Interviewer: Which surface does this antibody Fv cover on the bacterial RNA-binding protein KhpA?

The target sequence is: MAFKDLVEYLVTSLADHPREVVLTEREEDDTVILELKISTEDLGRIIGKNGNTINAIRTVIQTAASSTKKKVKLDVLS

The starting design is: VH: QVQLVQSGAEVKKPGASVKVSCKAFGYTFTDYDMHWVRQAPGQGLEWVGWINKSGDRTRYAQKFQGRVTMTRDTSISTAYMELSRLRSDDTAVYYCARLEVSYSHRGYSWGQGTMVTVSS VL: DIQMTQSPSSVSASVGDRVTIACQASQYIYDILNWYQQRPGKAPQLLIYKASNLKSGVPSRFSGSGSGTDFTLTINSLQPEDFATYYCQQLLELPYTFGGGTKLEIK

The predicted pose of the binder on its target:
């Protein structure tokens, strides 16, 4: 899935421990749900101050999804 | 069932060291990090430190830096916390805790606690 | 490090009362906050994870709310078994710091 590859690229580029990044995809109704596992040490970096980093990632994937008519949700499971 | 079984109570003199063990049951030990938390009598919970699942990285609360060492032995599914140069204010119950991270859940599963008493 | 400030430090209440406990983080932690209950002589037990999600088996009279820096735990219709100390904990970044605790005493 293009959304999954995009998120994986962004998260691995930001993580101090990119080999611990695991991203899985599931679908629920019209929603693609991306579930992100990352190192304990990377959670704060990926969330960012005031959530700004994770929300920026969400904005990017929503824009990438605009042509698919599906909603995209990113859940952090770390 | 996940279960963390800790070593028994210890009585130590100031200046000594203590090593507390935490044996894990009911899960794949190498899939999870281990945390240590302490609680002095009548006091709150205080995070002591963490060791990652492979055992090659540790992080300690600043007040314990230089006095605590956390290790793990995957062959016997056991984590250890060693605290050196003990002081009377190190008297506390020490807990190991596994952070469960599942689809919709994130929280500690705790050992039973190990009382460490430091007295002169 | 992220400081967690919990209030009040103690509260006395009667069976059937509604009790609210507050927890404030020194910086933004999104919703990555847990609440624990600790009965005397026992290890703490998880009540609520990610600010508002009840752990399985926890009575529905417990609820959590908040995000960012300000969080609350609410106990509706207080029961005698709710006598315990309650702690919040942030899990955004190491060290995973706790609030100072709130001791709930039943009148």
């Amino acid at each position: 899935m293009a959304f999954k590859d995009l998120v994986e690229y962004l998260v691995t580029s930001l993580a101090d421990h990119p080999r611990e990044v695991v991203l899985t995809e599931r679908e629920e109704d019209d929603t693609v749900i991306l579930e992100l596992k990352i190192s304990t040490e990377d959670l704060g970096r990926i969330i960012g101050k005031n959530g700004n980093t994770i929300n920026a990632i969400r904005t990017v994937i929503q824009t990438a999804a605009s042509s698919t008519k599906k909603k995209v949700k990113l859940d952090v499971l770390s | 069932q996940v279960q963390l079984v800790q070593s028994g109570a210890e009585v130590k003199k100031p200046g000594a060291s203590v090593k507390v063990s935490c044996k894990a049951f009911g899960y794949t030990f190498t899939d999870y990090d281990m945390h240590w938390v302490r609680q002095a009598p009548g006091q709150g919970l205080e995070w002591v430190g963490w060791i990652n699942k492979s055992g090659d990285r540790t992080r300690y609360a600043q007040k314990f830096q230089g006095r605590v060492t956390m290790t793990r032995d995957t062959s016997i599914s056991t984590a250890y916390m060693e605290l050196s140069r003990l002081r009377s204010d190190d008297t506390a119950v020490y807990y190991c805790a596994r952070l469960e991270v599942s689809y919709s859940h994130r929280g500690y599963s705790w050992g039973q606690g190990t009382m460490v008493t430091v007295s002169s | 490090d992220i400081q967690m400030t919990q209030s009040p430090s103690s509260v006395s209440a009667s069976v059937g009362d509604r009790v609210t406990i507050a927890c404030q983080a020194s910086q933004y932690i999104y919703d990555i906050l847990n609440w624990y209950q600790q009965r005397p002589g026992k290890a703490p037990q998880l009540l609520i994870y990610k600010a508002s999600n009840l752990k399985s088996g926890v009575p529905s009279r417990f609820s959590g709310s908040g995000s960012g820096t300000d969080f609350t735990l609410t106990i509706n219709s207080l029961q005698p078994e709710d006598f315990a100390t309650y702690y919040c904990q942030q899990l955004l970044e190491l060290p995973y710091t706790f609030g100072g605790g709130t001791k709930l005493e039943i009148k």

Designer: It covers a largely helical patch, with neighboring loops and strands. All structures and outcomes here are computed predictions, not measurements. Numbering is sequential along each chain. Binder residues carry VH or VL, and the rest are the target's.

Interviewer: What does VH R57E/VL I32V/VL L91Y do?

Designer: VH R57, in CDR-H2, lies against H17 and forms salt bridges with E20 and E41. VL I32 grazes L43 and I47, and VL L91 grazes L43. The candidate is a large predicted loss. No reliable pose emerges, but a glutamate facing glutamates would plausibly be repelled.

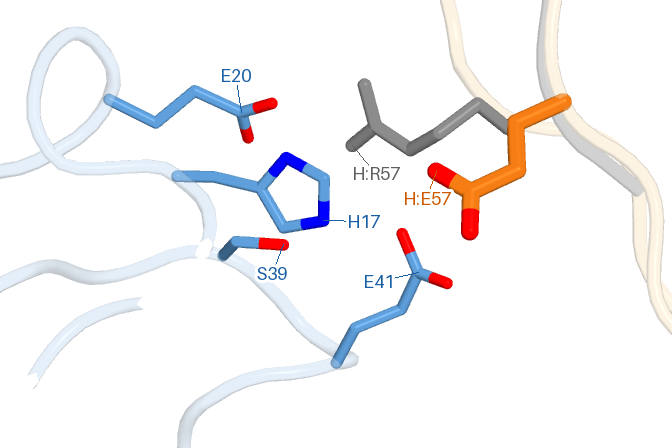
VH R57E overlaid on the earlier pose near H17, E20, S39 and E41, with the old side chain gray, the new orange and target residues blue. The close-ups each come from a single predicted structure, whose polar contacts are dashed; the text goes by what most predictions agree on, which may be fewer bonds.

Interviewer: And VH R57L/VL Y28T?

Designer: This replaces the same arginine and the CDR-L1 tyrosine resting on N50. It is predicted to diminish binding sharply. The binder's placement is uncertain. Leucine is uncharged, so losing the salt bridges may be costly even without repulsion, though VL Y28T could contribute.

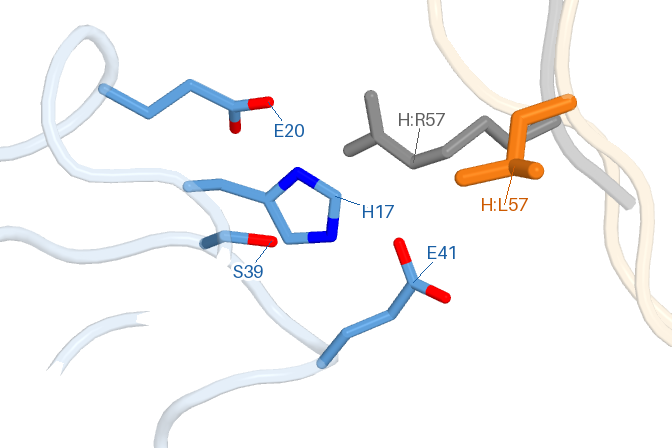
VH R57L overlaid on the earlier pose near H17, E20 and E41.

Interviewer: How about VH D33L/VH W50H/VH Y103Q?

Designer: VH D33 hydrogen-bonds to T40, VH W50 covers T40 and E41, and VH Y103, in CDR-H3, hydrogen-bonds to R26 and touches E35. The calculation strongly disfavors the change. With no dependable pose, I can only suspect the lost polar partner and aromatic cover around T40.

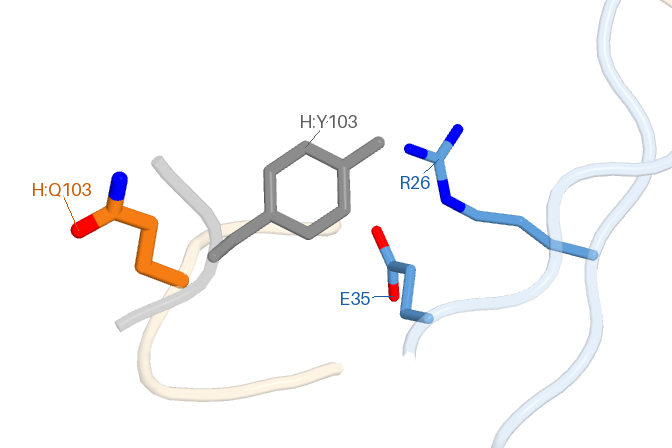
VH Y103Q with R26 and E35.

Interviewer: What happens with VH R59G/VH R106H/VL Y28T?

Designer: VH R59 pairs with E41, VH R106 hydrogen-bonds to the S78 backbone, and VL Y28 meets N50. A large loss is predicted, with no clear pose. Glycine cannot make the salt bridge, and histidine may fall short of S78.

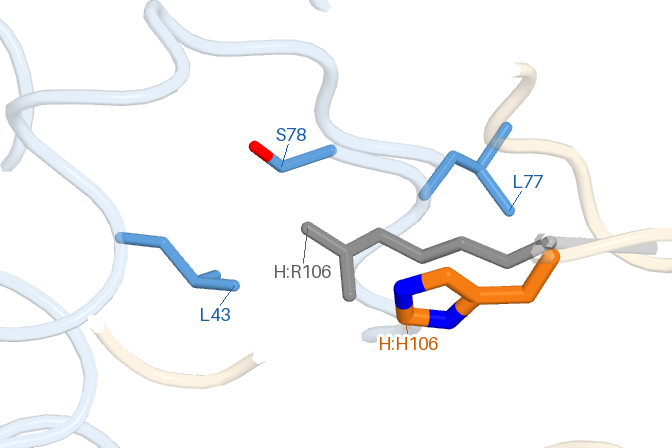
VH R106H overlaid on the earlier pose near L43, L77 and S78.

Interviewer: And VH V101T/VH Y103D/VL I32L?

Designer: VH V101 sits against L77 and S78, VH Y103 against R26 and E35, and VL I32 lightly against L43 and I47. Predicted binding falls steeply. The new contacts are unresolved, but a more polar CDR-H3 may suit L77 poorly, and aspartate could repel E35.

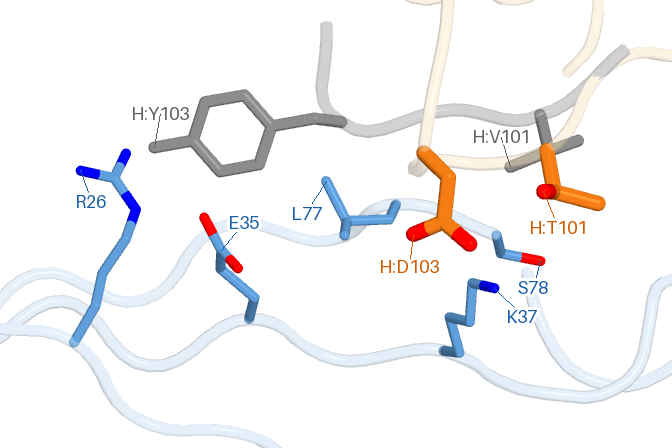
VH Y103D/VH V101T overlaid on the earlier pose near R26, E35, L77 and S78.

Interviewer: What about VH W50Y/VH Y103D?

Designer: The tryptophan covers T40 and E41, while the tyrosine reaches R26 and E35. This pair is disfavored by the calculation. No trustworthy pose results, so either the smaller ring or the added acid could be responsible.

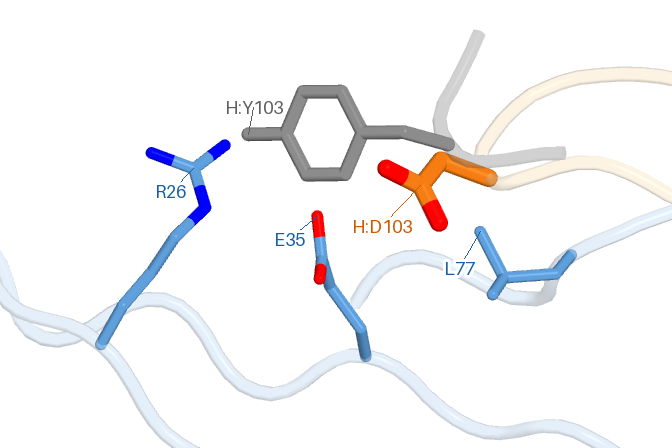
VH Y103D with R26, E35 and L77.

Interviewer: How does VH R106K/VL Y30F/VL L94I fare?

Designer: VH R106 hydrogen-bonds to the S78 backbone and VL Y30 to R58, while VL L94 touches T40. The predicted loss is large, and the binder has no settled placement. Even conservative substitutions alter details that may matter: phenylalanine lacks the hydroxyl, lysine lacks the guanidinium group, and isoleucine branches differently.

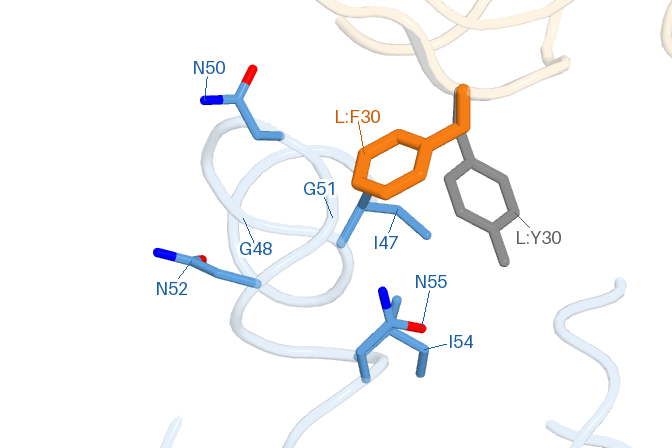
VL Y30F overlaid on the earlier pose near I47, G51, I54 and N55.

Interviewer: And VH Y103L/VL Y28E/VL L92M?

Designer: VH Y103 meets R26 and E35, VL Y28 meets N50, and VL L92, in CDR-L3, nestles against L43, G44 and I47. This is a predicted loss, so the start remains the running best. VL E28 still reaches N50, but VH L103 keeps only E35 and VL M92 only I47. The thinner packing probably hurts.

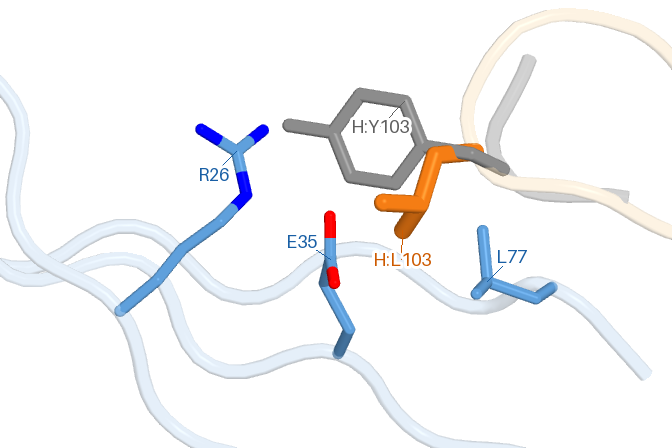
VH Y103L with R26, E35 and L77.

Interviewer: What does VH D31E/VL L92V do?

Designer: VH D31, in CDR-H1, has no lasting target contact, and VL L92 rests on L43, G44 and I47. The pair is predicted to boost binding and becomes the running best. VH E31 has no steady partner either, and VL V92 only grazes L43 and G44, so the contacts do not explain the gain.

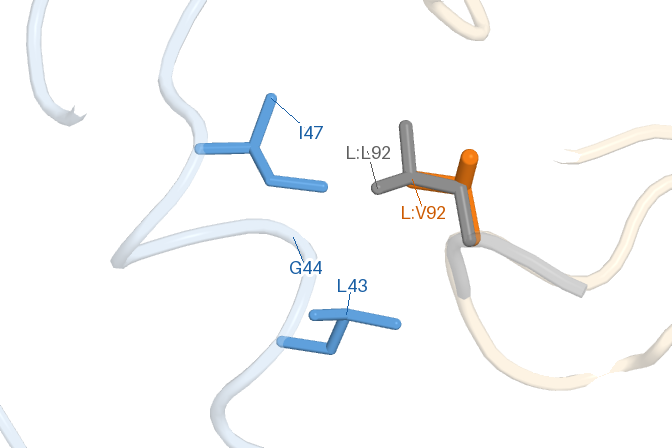
VL L92V with L43, G44 and I47.

Interviewer: From there, what about VH R57Y/VH Y103K/VH R106L?

Designer: VH R57 bridges E20 and E41, and VH R106 holds the S78 backbone. VH Y103 now hydrogen-bonds to E35 and lies along D75 and L77. The candidate is heavily disfavored, with no convincing pose. Losing the arginines' polar interactions is a likely cause.

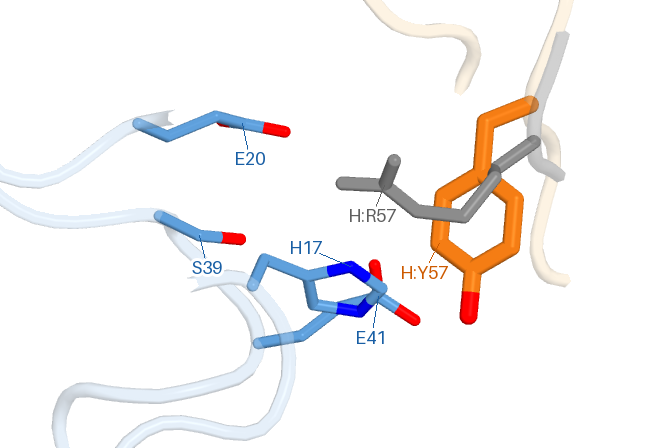
VH R57Y overlaid on the earlier pose near H17, E20 and E41.

Interviewer: And VH D33L/VH Y103R?

Designer: The aspartate hydrogen-bonds to T40, and the tyrosine contacts E35, D75 and L77. This is predicted to diminish binding greatly, leaving the pose undetermined. Arginine might seem suited to those acids, but it lacks the ring, and leucine cannot hydrogen-bond to T40 through its side chain. Either could matter.

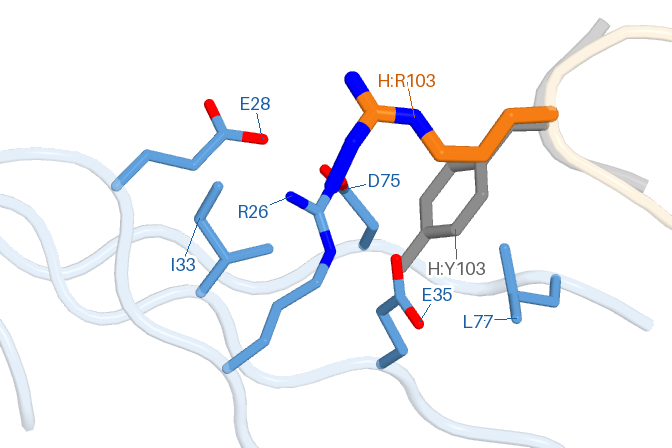
VH Y103R with R26, E35, D75 and L77.

Interviewer: How about VH N52R/VH R59K/VH R106M?

Designer: VH N52 brushes E20, VH R59 pairs with E41, and VH R106 bonds to the S78 backbone. The result is a large predicted loss without a reliable structure. Extra positive charge near the glutamates seems insufficient, perhaps because geometry matters or because methionine gives up the backbone bond.

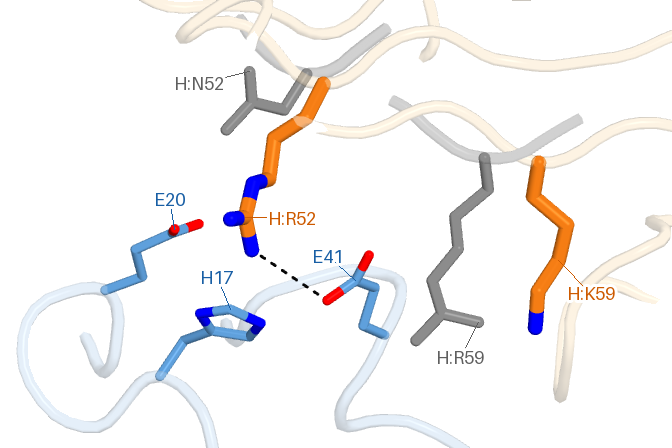
VH N52R/VH R59K with H17, E20 and E41.

Interviewer: What happens with VH L99F/VL Y30E/VL V92L?

Designer: VH L99, in CDR-H3, has no stable contact, VL Y30 hydrogen-bonds to R58, and VL V92 skims L43 and G44. The calculation favors this candidate, making it the running best. VL E30 forms a salt bridge with R58 and touches I47, while the restored VL L92 regains L43, G44 and I47. VH F99 still has no steady partner.

Elsewhere, VH K53 pairs with E20, VH V101 makes a backbone hydrogen bond with S78, and VL I32 settles against L43, while VH R106 loses its bond to S78. Charge pairing and fuller packing plausibly help, but no substitution is isolated.

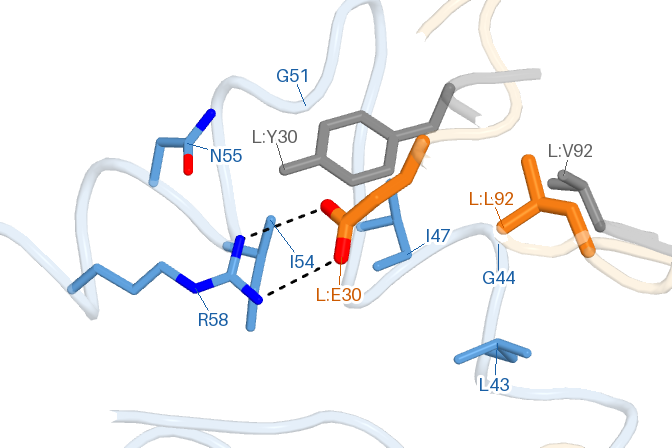
VL V92L/VL Y30E with L43, G44, I47 and R58.

Interviewer: On that design, what does VL E30D/VL E93D do?

Designer: VL E30 contacts I47 and R58, and VL E93 brushes G44. It is predicted to diminish binding. VL D30 keeps the packing and salt bridge, but VL D93 has no steady contact and VH V101 no longer packs against S78. The shorter acids may subtly worsen the fit.

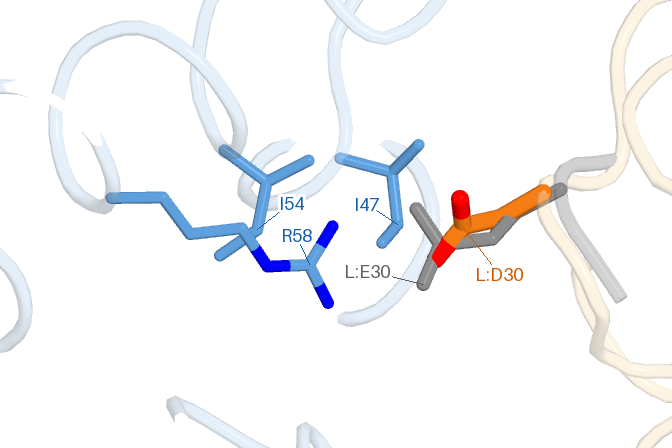
VL E30D with I47, I54 and R58.

Interviewer: And VH S102I/VL Y28Q/VL L92W?

Designer: VH S102 grazes L77, VL Y28 spans I47, N50 and G51, and VL L92 covers L43, G44 and I47. A large loss is predicted. The binder shifts: VL W92 misses L43, VL Q28 only brushes N50, and VH I102 grazes V76. Some contacts appear elsewhere, but VH K53 loses E20 and VH V101 loses L77. Tryptophan's bulk may force the move.

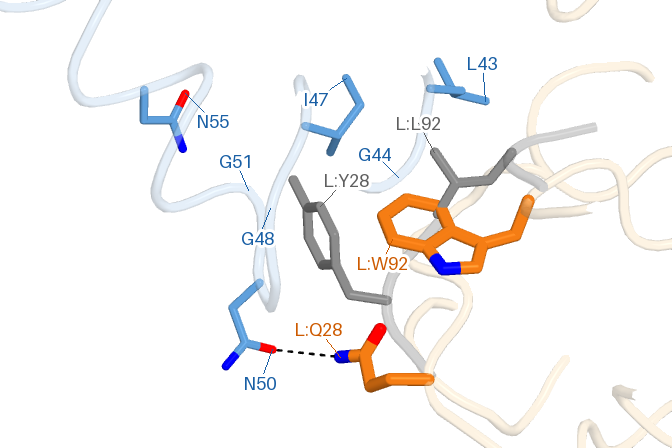
VL L92W/VL Y28Q with L43, G44, I47, N50 and G51.

Interviewer: What about VL L91F/VL L92F/VL Y96N?

Designer: VL L91 skims L43, VL L92 covers L43, G44 and I47, and VL Y96 leans on T40. The calculation disfavors it. VL F92 gains a backbone hydrogen bond with G44 but loses L43, while VL F91 and VL N96 make only glancing contacts. Packing by other residues on T40, L43 and L77 also goes, suggesting that the reshaped loop loosens its neighbors.

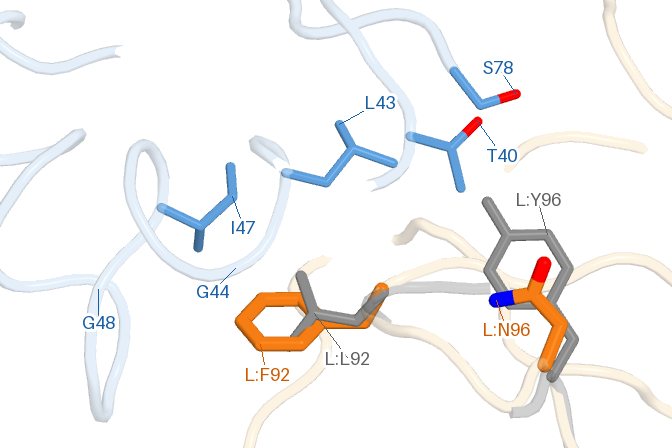
VL L92F/VL Y96N with T40, L43, G44 and I47.

Interviewer: Which design comes out best overall?

Designer: The one carrying VH D31E/VH L99F/VL Y30E. It is a large predicted gain over the start, with moderate confidence in the modelled interface.

Its sequence is: VH: QVQLVQSGAEVKKPGASVKVSCKAFGYTFTEYDMHWVRQAPGQGLEWVGWINKSGDRTRYAQKFQGRVTMTRDTSISTAYMELSRLRSDDTAVYYCARFEVSYSHRGYSWGQGTMVTVSS VL: DIQMTQSPSSVSASVGDRVTIACQASQYIEDILNWYQQRPGKAPQLLIYKASNLKSGVPSRFSGSGSGTDFTLTINSLQPEDFATYYCQQLLELPYTFGGGTKLEIK

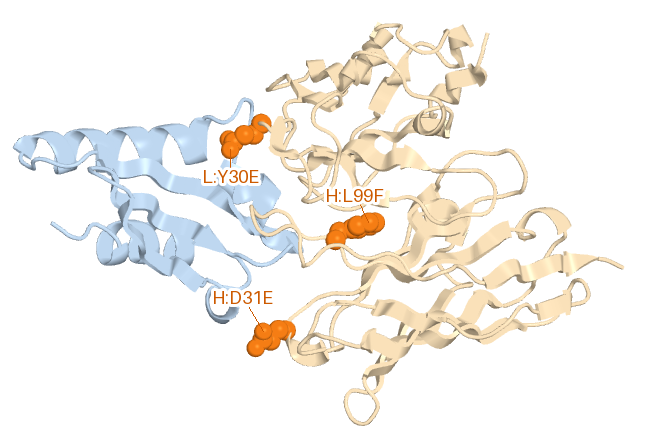
The final complex, with the target pale blue, the binder pale orange and side chains differing from the start as orange spheres.

Interviewer: What does this target want from a binder?

Designer: The predictions favor matched charges around a snug hydrophobic contact. Basic VH K53, VH R57 and VH R59 face the acidic patch of E20 and E41, while glutamate at VL 30 meets R58. T40 takes a hydrogen bond from VH D33 and cover from VH W50, VL L94 and VL Y96.

Around L43, G44 and I47, they favor a compact aliphatic side chain at VL 92, where leucine and valine each appear in a favored candidate, with VL I32 and aromatic VL Y28 alongside. VH V101 and VH Y103 supply nonpolar surface against L77.

Candidates that strip the CDR-H2 arginines, replace VH D33, VH W50, VH Y103, VH R106 or VL Y28, or put methionine or an aromatic ring at VL 92 are all disfavored. Those substitutions always come with others, so the predictions argue against the combinations more firmly than against any single change.